# Mutational analysis of a nanobody against a YqgQ family protein

The target was a YqgQ family protein from Bacilli, and the sequence used may represent a single domain.

Target sequence: MESMLDVRKLLKKYNIFIYTRDPVGDAILMEMELEELFKAGLISNDDYLKARMILEKEKKKRSKADSS

Starting nanobody (VHH): QVQLVESGGGSVQAGGSLRLSCAASGYTFSIYIVGWFRQAPGKEREGVAALNIRRGRTYYADSVKGRFTVSLDNAKNTVYLQMNSLKPEDTALYYCAAVVPRNGYYNSLDFDRYWGQGTQVTVSA

The site was mostly helical, combining a stretch of the target from Glu33 to Leu42 with Lys13 to Ile16 and Tyr48. Residues are numbered sequentially along each chain, without an antibody numbering scheme. All structures and outcomes here are computed predictions, untested in the laboratory. Each design was compared with the parent sequence, meaning the best design up to that point.

## CDR3 and the surface around target Lys39

Mutating CDR3 Val99 to Thr left predicted binding about the same. Valine had only grazed target Lys39, whereas threonine, similar in shape but carrying a hydroxyl, rested against it and hydrogen-bonded to its backbone. Binder Tyr32 also gained a hydrogen bond to target Glu36. These additions brought no clear benefit, and the mutation was not kept.

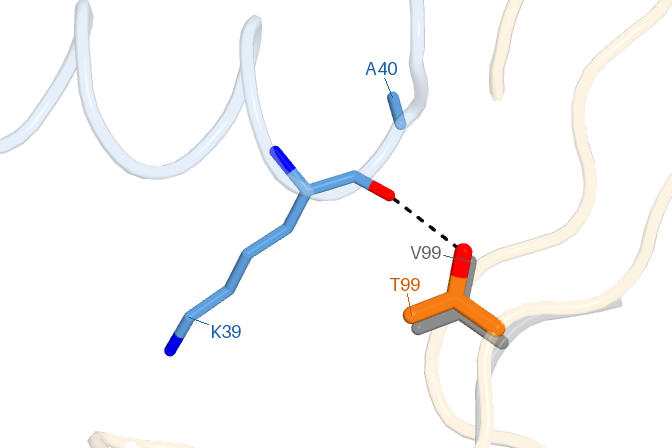
Val99 to Thr beside target Lys39 and Ala40, with the old side chain gray, the new one orange and target residues blue. Throughout, dashed lines are the polar contacts of just the one model drawn; the discussion ignores those that don't recur across predictions.

A design combining Ser30 to Arg, Tyr32 to Val, Leu109 to Arg and Arg113 to Ile came out far behind in the prediction and could not be placed reliably on the target. Ser30 had made no lasting contact, but binder Tyr32 had lain against target Lys39, Leu109 against Glu35, Phe38 and Tyr48, and Arg113 had hydrogen-bonded to the backbone of Phe38 and Lys39. Isoleucine cannot make such side-chain bonds, though no single mutation could be blamed.

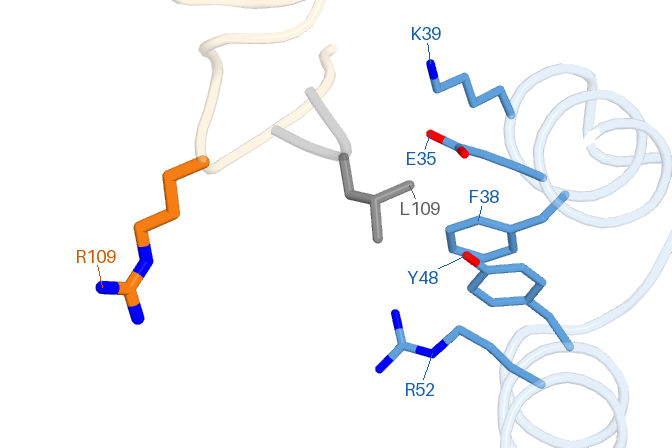
Leu109 to Arg, overlaid on the parent's pose, near target Glu35, Phe38 and Tyr48.

With Leu109 to Ile alone, the modelled interaction got weaker. Of leucine's contacts with target Glu35, Phe38 and Tyr48, isoleucine retained only Phe38. Branching closer to the backbone probably limited its reach across this patch.

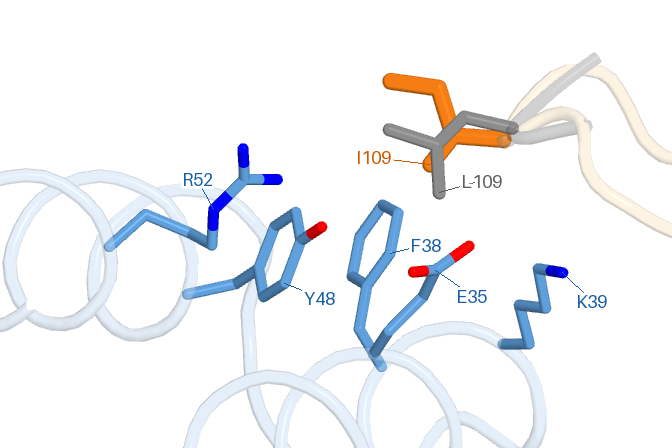
Leu109 to Ile near target Glu35, Phe38 and Tyr48.

## CDR2, CDR3 and the target's hydrophobic and acidic patches

Predicted binding was far weaker for Tyr32 to Asp, Asn52 to His, Tyr59 to Lys and Phe111 to Asp together, and no dependable pose emerged. Binder Tyr59 had covered target Ile16, Glu36, Leu37 and Leu42 and hydrogen-bonded to Glu33, while Asn52 had bonded to target Glu36. Binder Tyr32 and Phe111 had both met target Lys39, the latter also Phe38. Replacing aromatic rings with charges, particularly beside hydrophobic residues, plausibly contributed.

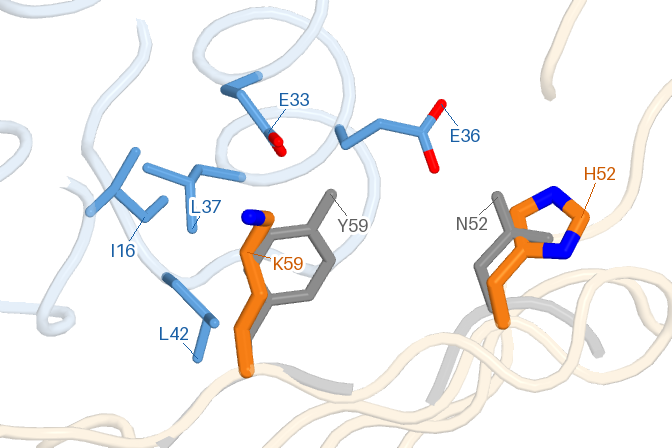
Tyr59 to Lys and Asn52 to His, overlaid on the parent's pose, near target Glu33, Glu36, Leu37 and Leu42.

The combination of Tyr59 to Ile, Val99 to Thr, Tyr105 to Asp and Leu109 to Ile outperformed the parent sequence in silico and replaced it. Ile59 gave up target Ile16 and the Glu33 hydrogen bond, kept Glu36, Leu37 and Leu42, and reached Tyr14. Thr99 bonded to the target's Lys39 backbone, Ile109 contacted only Glu35, and binder Ala50 lost its packing against target Leu42. Position 105 had no persistent contact before or after. As Thr99 alone had been neutral and Ile109 alone unfavorable, the source of the gain was unresolved.

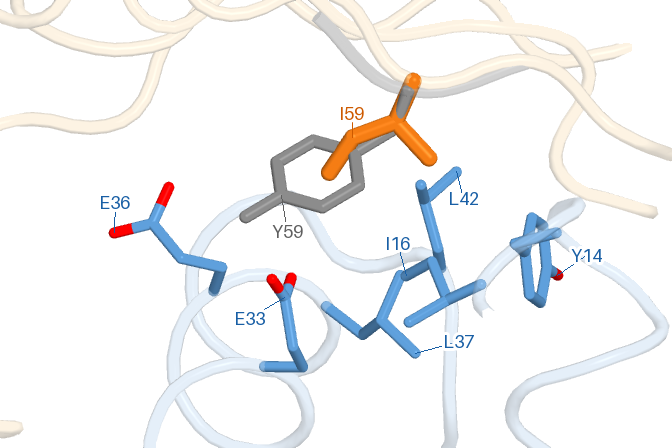
Tyr59 to Ile among target Tyr14, Ile16, Glu33, Leu37 and Leu42.

A design carrying Tyr32 to Asp, Arg57 to Tyr, Asn107 to Trp and Ser108 to Tyr fell far behind in the prediction. Asp32 formed a salt bridge where tyrosine had leaned on target Lys39, but Tyr57 traded arginine's salt bridge with target Glu33 for packing against Glu36. Neither Trp107 nor Tyr108 held onto the target, removing light contacts with Glu35 and Lys39 and a backbone hydrogen bond to Lys39, respectively. The new charge pair apparently could not offset the other changes.

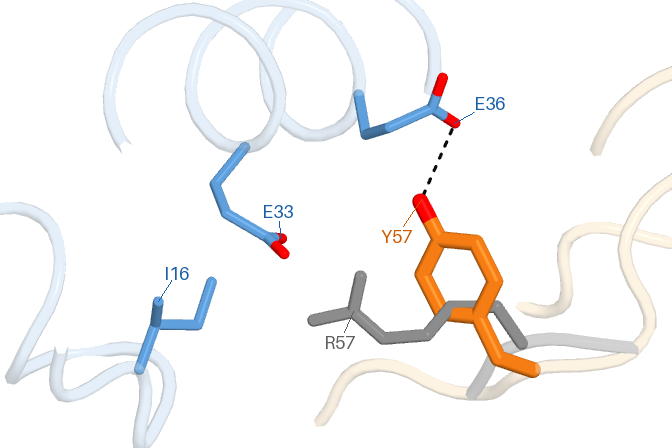
Arg57 to Tyr near target Ile16, Glu33 and Glu36.

The modelled interaction also became much weaker with Arg55 to Asn, Ile59 to Met, Asn107 to Asp and Arg113 to Phe, which left the pose uncertain. Beyond altering the hydrophobic contact at 59 and the marginal one at 107, this removed the side chains that paired with target Glu36 (Arg55) and bonded to the target's Phe38 and Lys39 backbone (Arg113). Losing both arginines may have mattered.

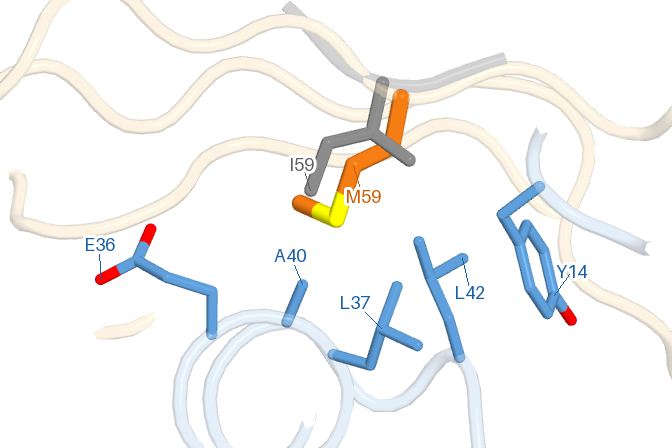
Ile59 to Met, overlaid on the parent's pose, near target Tyr14, Leu37 and Leu42.

Mutating CDR3 Phe111 to Ile gave stronger predicted binding, and this design became the parent sequence. Phenylalanine had lain against target Phe38 and Lys39, whereas isoleucine made no stable contact. The smaller residue may have let the loop settle more easily, but the contacts did not explain the gain.

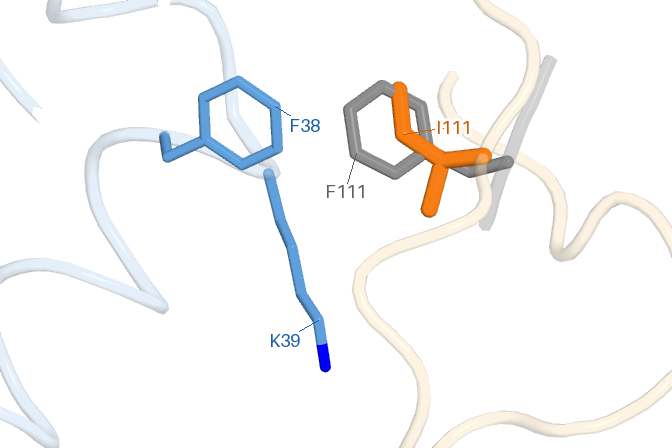
Phe111 to Ile near target Phe38 and Lys39.

## CDR2 and the surface around target Leu37

Reverting Ile59 to Tyr made little difference to the prediction, so isoleucine stayed. In this parent, isoleucine contacted target Tyr14, Leu37 and Leu42. Tyrosine instead covered Ile16, Glu36 and Leu37 and hydrogen-bonded to Glu33, while binder Ala50 regained target Leu42. The two seemed to be comparable ways of filling this surface.

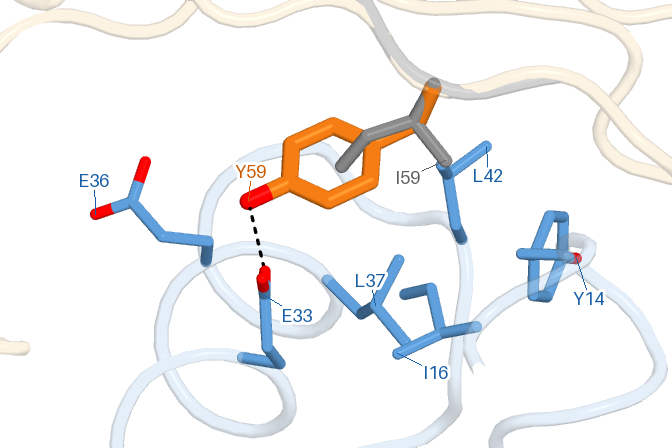
Ile59 to Tyr among target Tyr14, Ile16, Glu33, Leu37 and Leu42.

Together, Ile33 to Met, Arg57 to Phe, Ile59 to Leu and Asn107 to Leu underperformed badly in silico, with no trustworthy placement. Binder Ile33 had sat against target Lys39 and Ala40, and Asn107 at the fringe of the interface. Phe57 could not reproduce the salt bridge to target Glu33, a possible cost alongside the reshaped side chains at 33 and 59.

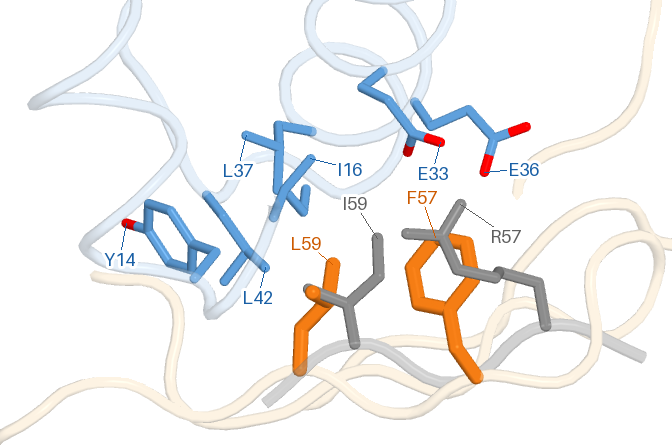
Ile59 to Leu and Arg57 to Phe near target Tyr14, Glu33, Leu37 and Leu42.

Predicted binding dropped sharply for Tyr32 to Phe, Arg57 to Glu, Ile59 to Leu and Arg113 to Pro, again without a settled pose. Binder Tyr32 by then only brushed target Lys39. Likelier liabilities were the negative charge at 57, which would repel target Glu33, and a proline unable to supply Arg113's hydrogen bonds.

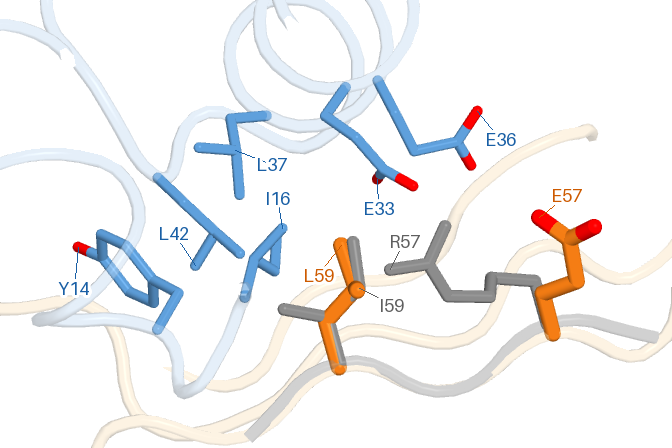
Ile59 to Leu and Arg57 to Glu, overlaid on the parent's pose, near target Glu33, Leu37 and Leu42.

On its own, Ile59 to Leu came out behind in the prediction. Leucine kept target Leu42 and gained Ile16 but lost Tyr14 and Leu37. Both isoleucine and tyrosine had reached Leu37, suggesting that this contact mattered more than hydrophobicity alone.

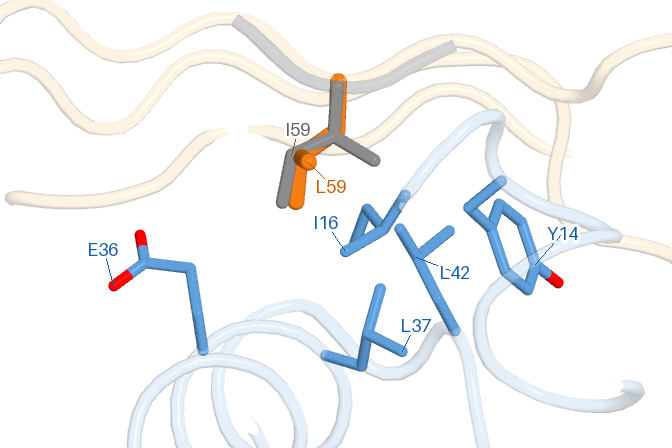
Ile59 to Leu among target Tyr14, Ile16, Leu37 and Leu42.

## Polar contacts and loop packing along the target's Glu33 to Ala40 helix

The CDR2 mutation Arg55 to His weakened the modelled interaction. Arginine's salt bridge with target Glu36 gave way to a glancing contact, probably because histidine is shorter and mostly uncharged at neutral pH.

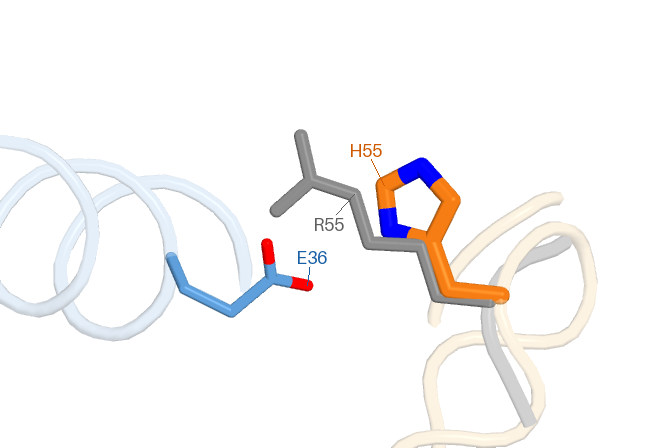
Arg55 to His beside target Glu36.

A design with Ile33 to Trp, Arg57 to His, Ile59 to Lys and Ser108 to Trp trailed far behind in silico and lacked a credible pose. It put bulky rings where binder Ile33 and Ser108 had met target Lys39, removed the arginine paired with target Glu33, and introduced a charge facing target Leu37 and Leu42. Any of these could have contributed.

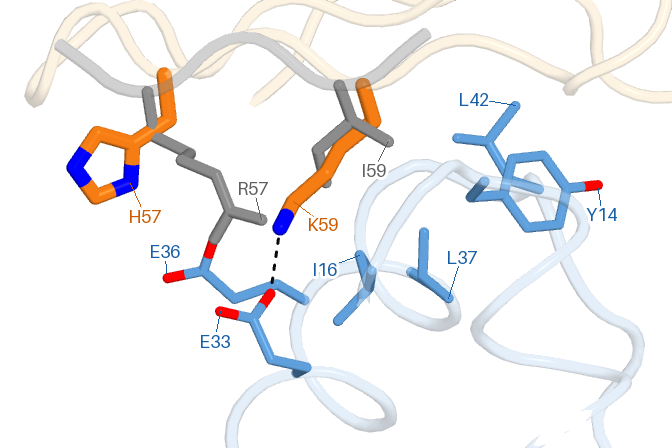
Ile59 to Lys and Arg57 to His near target Glu33, Leu37 and Leu42.

Combining Tyr32 to Trp, Ile59 to Trp, Tyr106 to Glu and Arg113 to Asn made predicted binding much weaker and the placement unreliable. Binder Tyr32 had been peripheral, and Tyr106 had bonded to target Lys39 through its backbone. Tryptophan may have crowded the patch under position 59, and asparagine may have been too short to reach the target's Phe38 and Lys39 backbone.

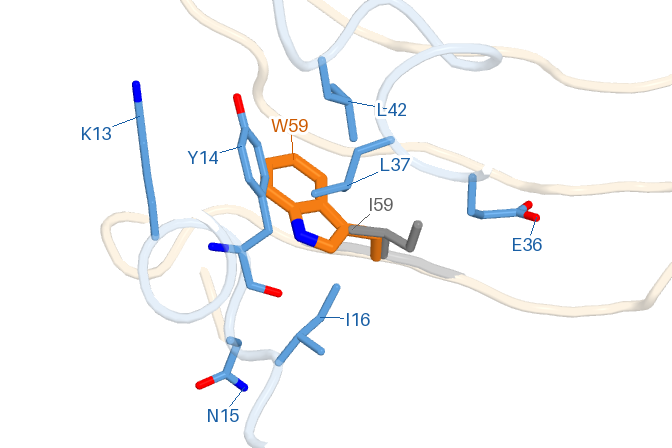
Ile59 to Trp, overlaid on the parent's pose, near target Tyr14, Ile16, Leu37 and Leu42.

The single CDR2 mutation Asn52 to Lys came out far behind in the prediction. Lysine replaced asparagine's hydrogen bond to target Glu36 with packing and a salt bridge, but binder Arg55 lost its own bridge to that residue. The neighboring positive charges appeared to compete for the same carboxylate.

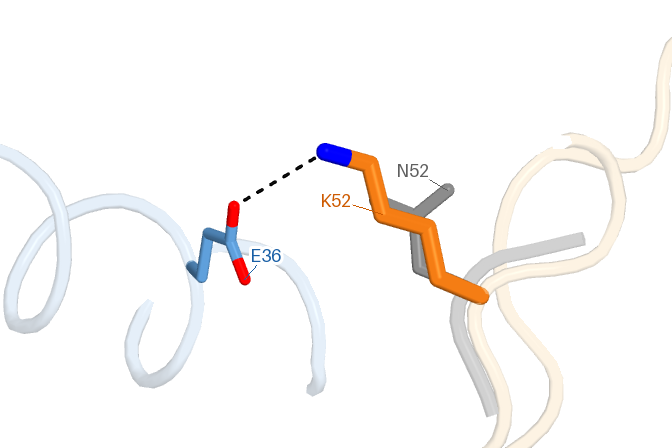
Asn52 to Lys beside target Glu36.

The modelled interaction was far weaker with Ile33 to Val, Ala50 to Ile, Arg57 to Leu and Ile109 to Val, and its geometry could not be established. The valines shortened side chains that had met target Lys39 and Ala40 (position 33) and Glu35 and Phe38 (position 109). Ile50 added bulk where alanine had skimmed target Ala40 and Leu42, and Leu57 could not pair with target Glu33. These effects could not be separated.

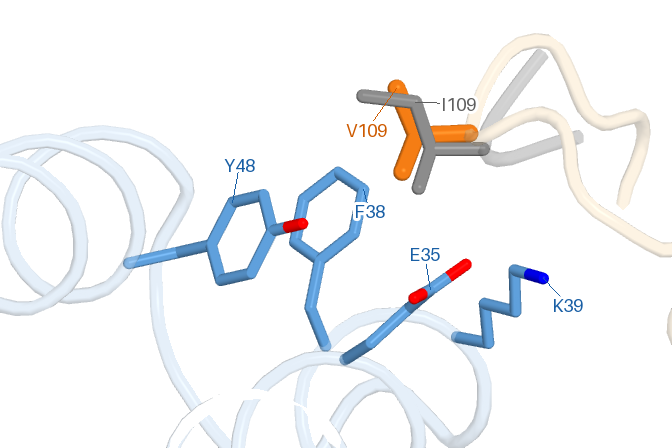
Ile109 to Val near target Glu35, Phe38 and Tyr48.

In CDR3, Ser108 to Leu underperformed by a wide margin in silico. Both residues hydrogen-bonded to target Lys39 through their backbone, so the contacts did not account for the loss. A small polar side chain may have helped preserve the loop's shape.

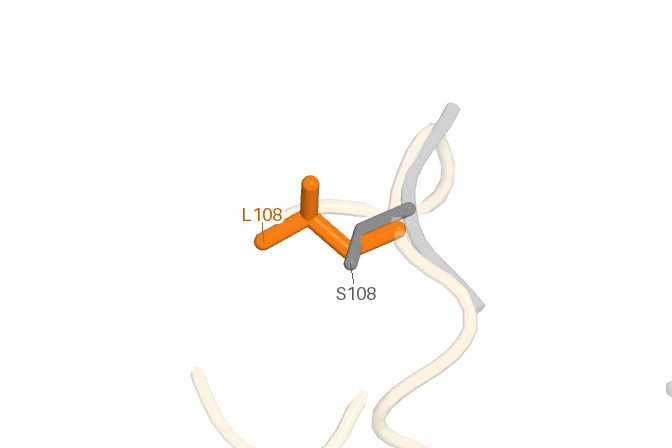
Ser108 to Leu, with no target residue close enough to be drawn.

## The resulting interface

The best design overall carried Tyr59 to Ile, Val99 to Thr, Tyr105 to Asp, Leu109 to Ile and Phe111 to Ile. Its predicted binding was far stronger than that of the starting nanobody, and its interface was modelled with moderate confidence.

Final sequence: QVQLVESGGGSVQAGGSLRLSCAASGYTFSIYIVGWFRQAPGKEREGVAALNIRRGRTIYADSVKGRFTVSLDNAKNTVYLQMNSLKPEDTALYYCAATVPRNGDYNSIDIDRYWGQGTQVTVSA

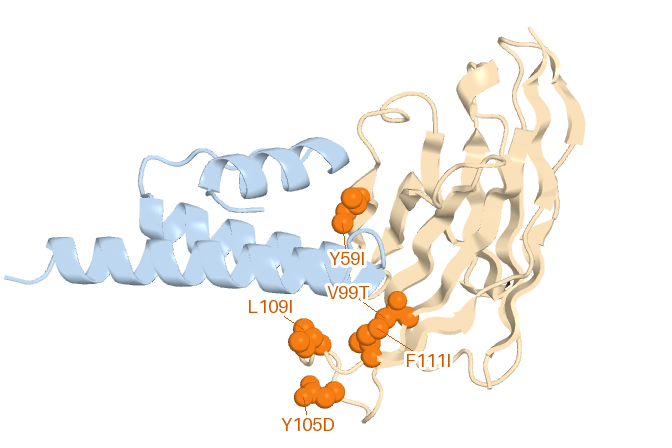
The final complex, with the target pale blue, the binder pale orange and side chains differing from the start as orange spheres.

The predictions favored a binder that met the target's acidic residues with Arg55 and a neutral Asn52 at Glu36, and Arg57 at Glu33. The case for Arg57, like that for Arg113, rested only on combined mutations. At binder position 59, isoleucine or tyrosine suited the hydrophobic patch around target Leu37. Framework Phe37, Ala61, Asp62 and Lys65, never varied, met the target's Gly41 and Leu42 and its Lys13 to Asn15 stretch.

Around target Phe38 and Lys39, the favored design used hydrogen bonds from Thr99, Arg113 and the backbones of Tyr106 and Ser108, with aliphatic packing from binder Ile33 and Ile109. Isoleucine was preferred to phenylalanine at 111. The predictions argued against lysine at 52, histidine at 55, leucine at 59 or 108, and changing several established contacts at once.